# Editing a nanobody against a UPF0033 domain-containing protein

The target was a UPF0033 domain-containing protein from a Thermoproteota archaeon.

Target sequence, possibly one domain of the protein: MSRASPPKVDLRGRKSPLPVVKVAKVVKKIKPGTSAEFLIDDLRSLEDIQKWAERTGNKITRLEDQGGFWRVVVRKRL

Starting nanobody, numbered sequentially along the chain: QVQLVESGGGLVQVGGSLRLSCVVSGSGVSINYIGWYRQAPGKRREMVADIFGTGFINYAGSVKGRFTISRDNAKKTSYLQMNNVKPEDTGVYYCRLTTGRSYWGQGTQVTVSS

Structure prediction before any mutation:
Amino acid sequence: MSRASPPKVDLRGRKSPLPVVKVAKVVKKIKPGTSAEFLIDDLRSLEDIQKWAERTGNKITRLEDQGGFWRVVVRKRL
Amino acid sequence: QVQLVESGGGLVQVGGSLRLSCVVSGSGVSINYIGWYRQAPGKRREMVADIFGTGFINYAGSVKGRFTISRDNAKKTSYLQMNNVKPEDTGVYYCRLTTGRSYWGQGTQVTVSS
């Protein structure tokens, strides 16, 4: 059985502040309690996203180094 | 010139504990991101734990609940406390600092024996 996958957004090559802006826009459009995935290779952007998540109540549920970039999964607050 | 030196590796019995250290030296050093990685023979290097300048801490699922990462900014040192070690924890452990570019240590060998 197939089902819709969470949005996956490739932000590699983009630098702060662009990735966190895009993360915020994507998360605004998804349903509360659901997730989106982002590919990030800019450390400052990872930290921007961490600070944004803390301020907004959204949760980073995965933050995994993939050998040159990070896979970041964000769950929208309820 | 930034240098990272890991220490504390060695032989440890299954179920035992070991504490690894990573000392960062060099002018203008800010400890933002520190990551611990390991590589077993025949496997790719994998993240074990990391800590960001924000204080956010992340663990690989295989070590969660058993390993603890910390840092002492005054000593420019990160620690990896390894508890309840298992044979699959055997490998070379590396620390990584990222501050615009990545720096790696030379690694320290951890061998878990029964």

All structures and binding outcomes described here came from computation, and none was measured.

## 1. Thr54Ser + Thr98Asn

The binder's Thr54, in CDR2, hydrogen-bonded to target Gln50 and lay against Glu47 and Lys51, while Thr98 in CDR3 touched target Leu43. The variant was predicted to bind more weakly than the starting sequence, which remained the working design. It had no reliable placement on the target. Serine keeps threonine's hydroxyl but lacks its methyl, so lost packing may have contributed.

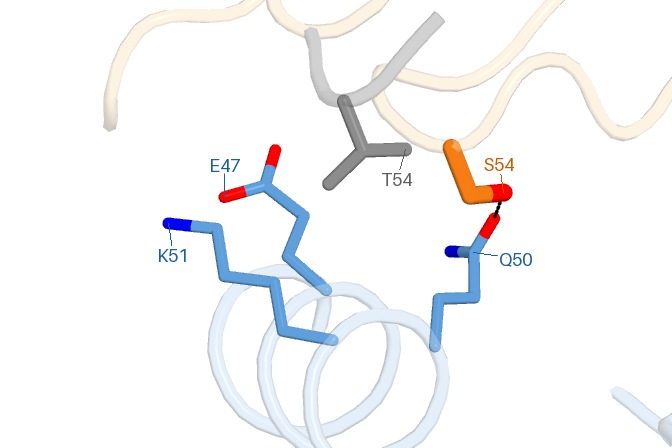
Thr54Ser beside target Glu47, Gln50 and Lys51, with the old side chain gray, the new one orange and target residues blue. Each close-up shows one of several predicted models, with close polar atoms joined by dashes; the text goes by what most predictions agree on, which may be fewer bonds.

## 2. Asp50Ala + Phe52Leu

In CDR2, Asp50 only grazed target Trp70, whereas Phe52 nestled among target Leu43, Leu46, Gln50 and Leu63. This pair underperformed the working design by a wide margin in silico. No dependable binding mode emerged. Leucine may have been too small to fill the largely hydrophobic patch under the ring, though neither edit was tested alone.

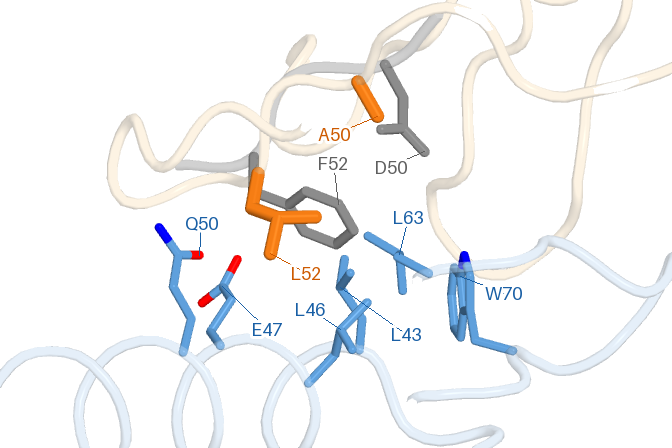
Phe52Leu and Asp50Ala with target Leu43, Leu46, Gln50, Leu63 and Trp70.

## 3. Tyr33Lys + Gly53Ile + Phe56Leu

Tyr33 in CDR1 rested on target Leu43 and Trp70. In CDR2, the Gly53 backbone hydrogen-bonded to target Glu47, and Phe56 covered target Gln50, Ile60 and Leu63. Predicted binding was far weaker, and the new contacts were uncertain. Removing two aromatic rings and putting a charge beside hydrophobic residues were both plausible costs.

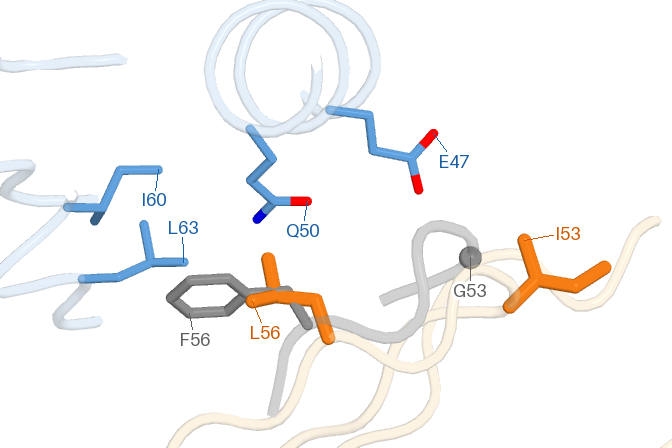
Phe56Leu and Gly53Ile laid onto the earlier pose, near target Glu47, Gln50, Ile60 and Leu63.

## 4. Asn32Gly + Thr98Tyr

Asn32 in CDR1 brushed target Glu47, and Thr98 sat against target Leu43. The variant was predicted to bind much more tightly and became the working design, carrying both edits forward.

Tyr98 kept the contact with target Leu43, reached Trp70 and hydrogen-bonded to the Asp41 backbone. Gly32 made no lasting contact. The larger ring probably covered more of the hydrophobic surface, although glycine could also have helped by freeing the CDR1 backbone.

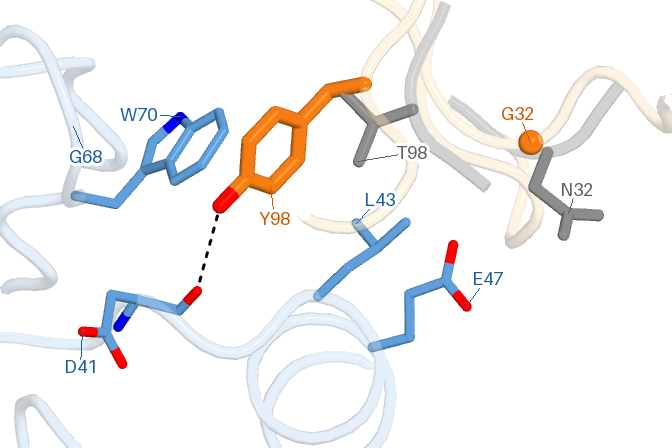
Thr98Tyr and Asn32Gly with target Asp41, Leu43, Glu47 and Trp70.

## 5. Phe56Tyr + Arg96Tyr + Tyr98Arg

Phe56 lay across target Gln50, Ile60 and Leu63. In CDR3, Arg96 formed a salt bridge with target Asp65, and Tyr98 engaged target Asp41, Leu43 and Trp70. The combination underperformed heavily in silico.

Tyr56 lost target Ile60, Tyr96 found no consistent partner, and Arg98 kept the same partners as the tyrosine it replaced. Giving up the salt bridge with nothing in return may have hurt, as may trading a rigid ring for a flexible chain at position 98.

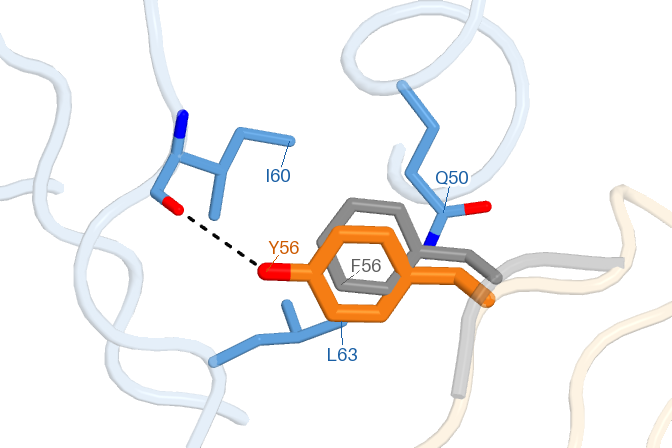
Phe56Tyr against target Gln50, Ile60 and Leu63.

## 6. Gly53Leu + Phe56Lys + Tyr98Arg

Gly53 bonded through its backbone to target Glu47, Phe56 touched target Gln50, Ile60 and Leu63, and Tyr98 met target Asp41, Leu43 and Trp70. Modelled binding weakened sharply, with no well-defined complex. Although the site carries several acidic residues, two added positive charges apparently did not make up for two lost rings and a bulkier position 53.

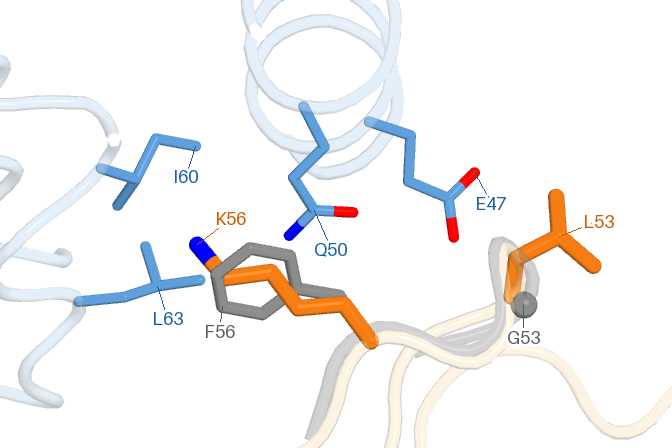
Gly53Leu and Phe56Lys overlaid on the earlier pose, with target Glu47, Gln50, Ile60 and Leu63.

## 7. Tyr33Phe + Asn58Trp

Tyr33 leaned on target Leu43 and Trp70, and Asn58 in CDR2 touched target Leu63. The variant was predicted to bind far more weakly. Its position was too uncertain to reveal a cause. Tryptophan may have crowded the target strand around Leu63, but a role for the missing tyrosine hydroxyl could not be excluded.

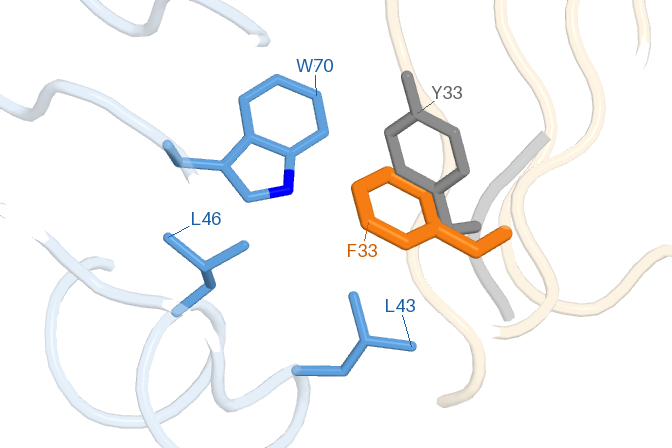
Tyr33Phe next to target Leu43, Leu46 and Trp70.

## 8. Arg96His + Tyr98Phe

Arg96 paired with target Asp65, while Tyr98 bonded to the target's Asp41 backbone and covered Leu43 and Trp70. In silico, the variant fell far short of the working design and could not be placed reliably. Histidine is shorter than arginine and mostly neutral, and phenylalanine has no hydroxyl, so two polar anchors were probably lost together.

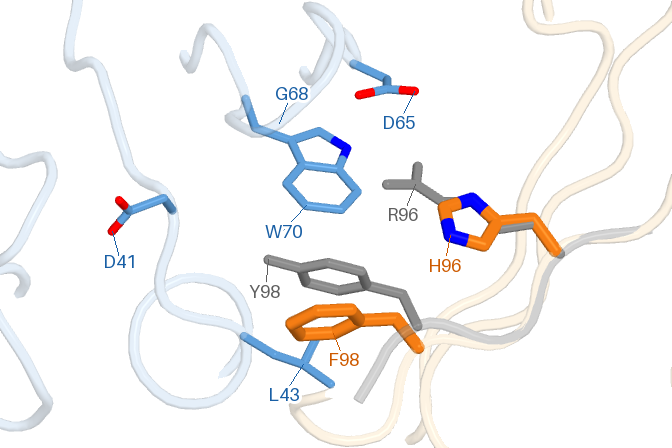
Tyr98Phe and Arg96His on the earlier pose, with target Asp41, Leu43, Asp65 and Trp70.

## 9. Phe52Met + Tyr98Val

Both original rings touched target Leu43, with Phe52 extending to target Leu46, Gln50 and Leu63, and Tyr98 to target Asp41 and Trp70. Much weaker binding was predicted, without a trustworthy pose. Both replacements were hydrophobic, suggesting that ring size and shape, or the tyrosine's hydrogen bond, mattered beyond hydrophobicity.

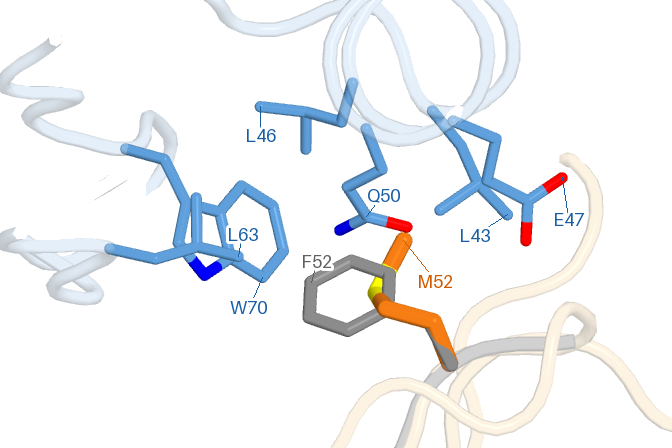
Phe52Met superimposed on the earlier pose, among target Leu43, Leu46, Gln50 and Leu63.

## 10. Asp50Met + Phe52Lys + Arg96Phe

Asp50 skimmed target Trp70, Phe52 occupied the target's leucine patch, and Arg96 was salt-bridged to target Asp65. The variant greatly underperformed in silico, and its contacts were unresolved. Burying lysine among leucines would likely be costly, and phenylalanine offered the aspartate neither a charge nor a hydrogen bond.

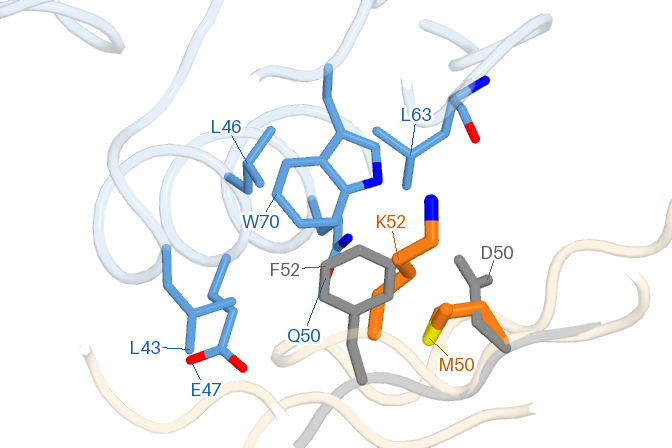
Phe52Lys and Asp50Met on the earlier pose, near target Leu43, Leu46, Leu63 and Trp70.

## 11. Tyr33His + Phe52Tyr

Tyr33 contacted target Leu43 and Trp70, and Phe52 contacted target Leu43, Leu46, Gln50 and Leu63. Computed binding was far weaker, and no clear arrangement emerged. Both positions stayed aromatic, but the smaller, more polar histidine or the added hydroxyl at position 52 may have suited this nonpolar surface poorly.

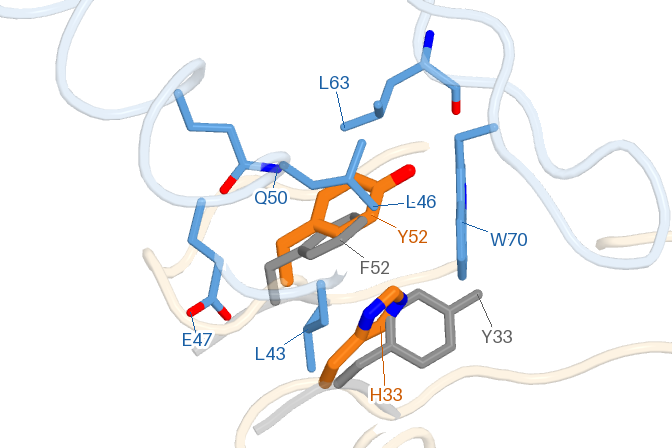
Phe52Tyr and Tyr33His laid onto the earlier pose, with target Leu43, Leu46, Leu63 and Trp70.

## 12. Tyr33His + Phe56Pro

Tyr33 sat on target Leu43 and Trp70, and Phe56 on target Gln50, Ile60 and Leu63. This variant was predicted to bind much more weakly and lacked a convincing pose. Both side chains shrank, which probably reduced packing, and proline may also have distorted CDR2.

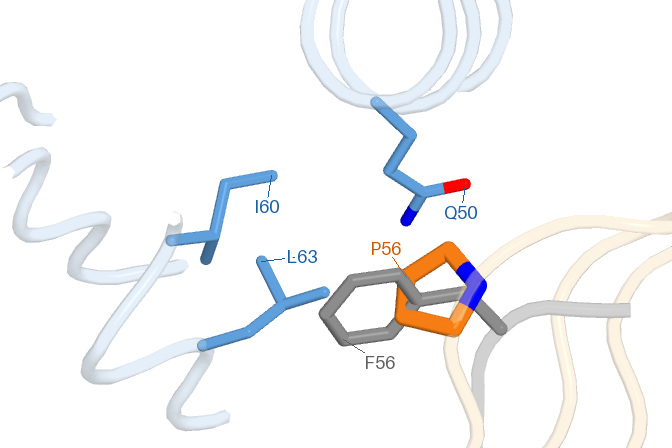
Phe56Pro on the earlier pose, beside target Gln50, Ile60 and Leu63.

## 13. Tyr33Phe + Asp50Gln + Phe56Gly

Tyr33 lay against target Leu43 and Trp70, Asp50 just reached that tryptophan, and Phe56 spanned target Gln50, Ile60 and Leu63. The variant underperformed severely in silico.

The nanobody adopted a different pose. Phe33 retained target Leu43 and Trp70, the binder's new Gln50 hydrogen-bonded to the target's Asp41 backbone, and Gly56 only brushed target Gly67 and Gly68. Losing the ring at position 56 may have released CDR2 from its former site.

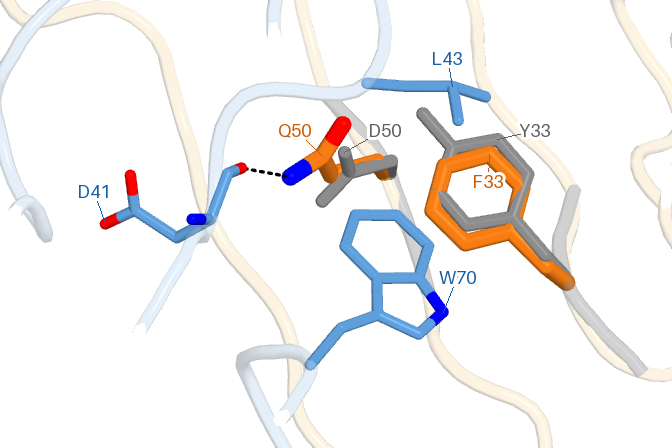
Tyr33Phe and Asp50Gln with target Asp41, Leu43 and Trp70, the old binder laid onto the new pose.

## 14. Tyr33Trp + Asp50Ser + Arg96Tyr

Tyr33 touched target Leu43 and Trp70, Asp50 had marginal contact with the latter, and Arg96 held the salt bridge to target Asp65. The variant outperformed the working design in silico and replaced it, with all three edits kept.

The pose shifted. Trp33 spread over target Leu43, Leu46, Leu63 and Trp70, while Ser50 grazed target Gln50. Tyr96 lay against target Asp65 and hydrogen-bonded to both it and Trp70. In the binder's framework, Tyr37 moved its hydrogen bond from target Asp65 to the Leu63 backbone, and Arg44 met target Arg62 despite their like charges. Phe52 gave up target Leu46 and Leu63.

The broad indole apparently took over part of the leucine patch. Arg96Tyr had made no lasting contact in variant 5, so its fit here probably depended on the accompanying edits and the shift.

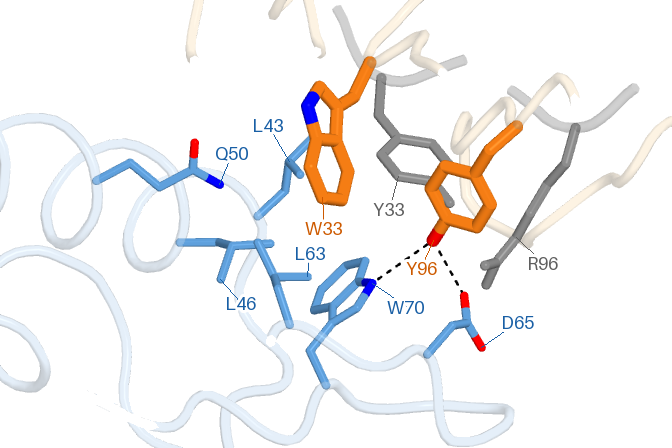
Tyr33Trp and Arg96Tyr with target Leu43, Leu46, Leu63, Asp65 and Trp70.

## 15. Phe52Leu + Tyr96Phe + Ser102Asn

Phe52 now rested on target Leu43, Glu47 and Gln50. Tyr96 hydrogen-bonded to target Asp65 and Trp70, and Ser102 in CDR3 bonded to the same aspartate. Predicted binding dropped steeply, leaving no reliable pose. Removing both hydroxyls may have broken the network around that aspartate, while leucine offered less packing surface.

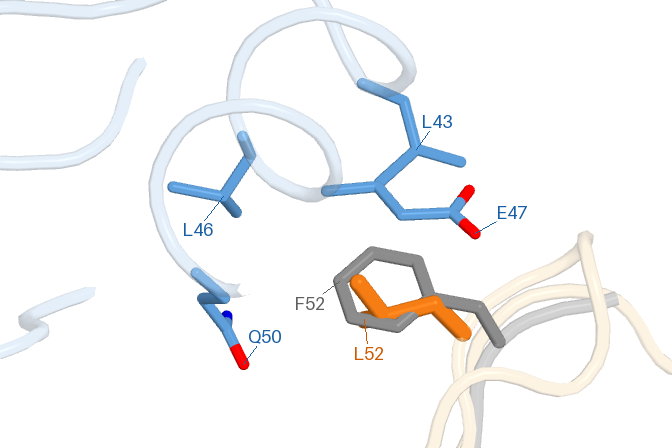
Phe52Leu overlaid on the earlier pose, with target Leu43, Leu46, Glu47 and Gln50.

## 16. Phe52Asn + Phe56Leu + Ser102Thr

Phe52 covered target Leu43, Glu47 and Gln50, Phe56 lay along target Glu47, Gln50 and Lys51, and Ser102 bonded to target Asp65. The variant was predicted to bind far more weakly, and its placement was uncertain. Taking both rings off the target's helical surface was a likely cost, though threonine's extra methyl could also have interfered.

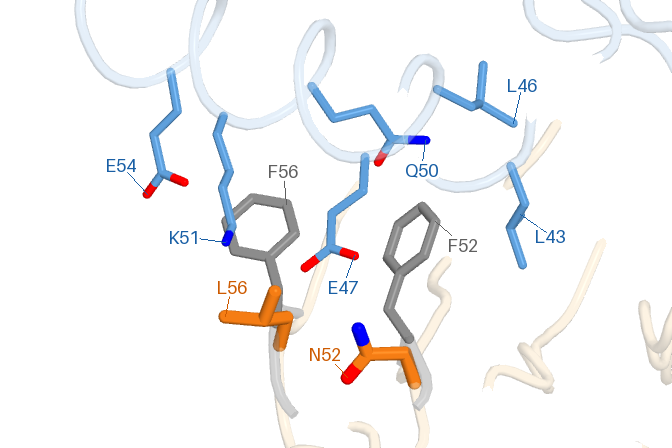
Phe56Leu and Phe52Asn on the earlier pose, near target Leu43, Glu47, Gln50 and Lys51.

## The final design and what the predictions favored

The best design overall was variant 14, carrying Asn32Gly + Tyr33Trp + Asp50Ser + Arg96Tyr + Thr98Tyr. It was predicted to bind much more tightly than the start, through a confidently modelled interface.

Final sequence: QVQLVESGGGLVQVGGSLRLSCVVSGSGVSIGWIGWYRQAPGKRREMVASIFGTGFINYAGSVKGRFTISRDNAKKTSYLQMNNVKPEDTGVYYCYLYTGRSYWGQGTQVTVSS

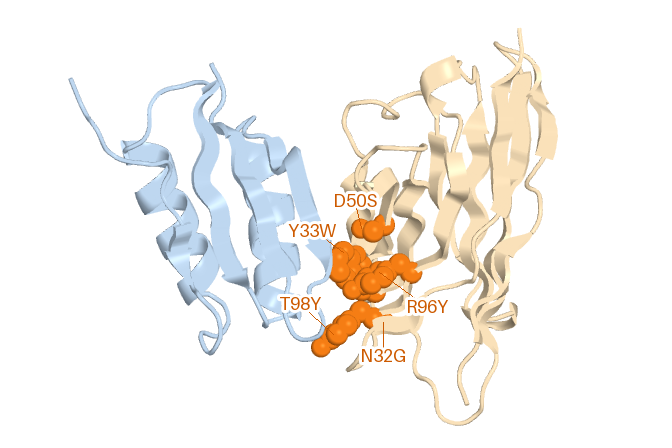
The final complex, with the target pale blue, the binder pale orange and side chains that differ from the start as orange spheres.

The predictions favored large aromatics over the target's Leu43, Leu46, Leu63 and Trp70, supplied by the binder's Trp33 and Tyr98. Along the target's helical surface around Glu47, Gln50 and Lys51, they favored phenylalanines at binder positions 52 and 56, with Thr54 adding a hydrogen bond. Target Asp65 had polar partners in every working design, first the binder's Arg96 and Tyr37, and finally Tyr96 and Ser102 in the shifted pose.

Variants fared poorly in silico when they shrank these rings, swapped them for charged side chains, or removed a partner of target Asp65 without supplying another. Added bulk at binder positions 53 and 58 also appeared only in underperforming variants. Because every variant combined edits, these preferences are inferences about combinations of residues.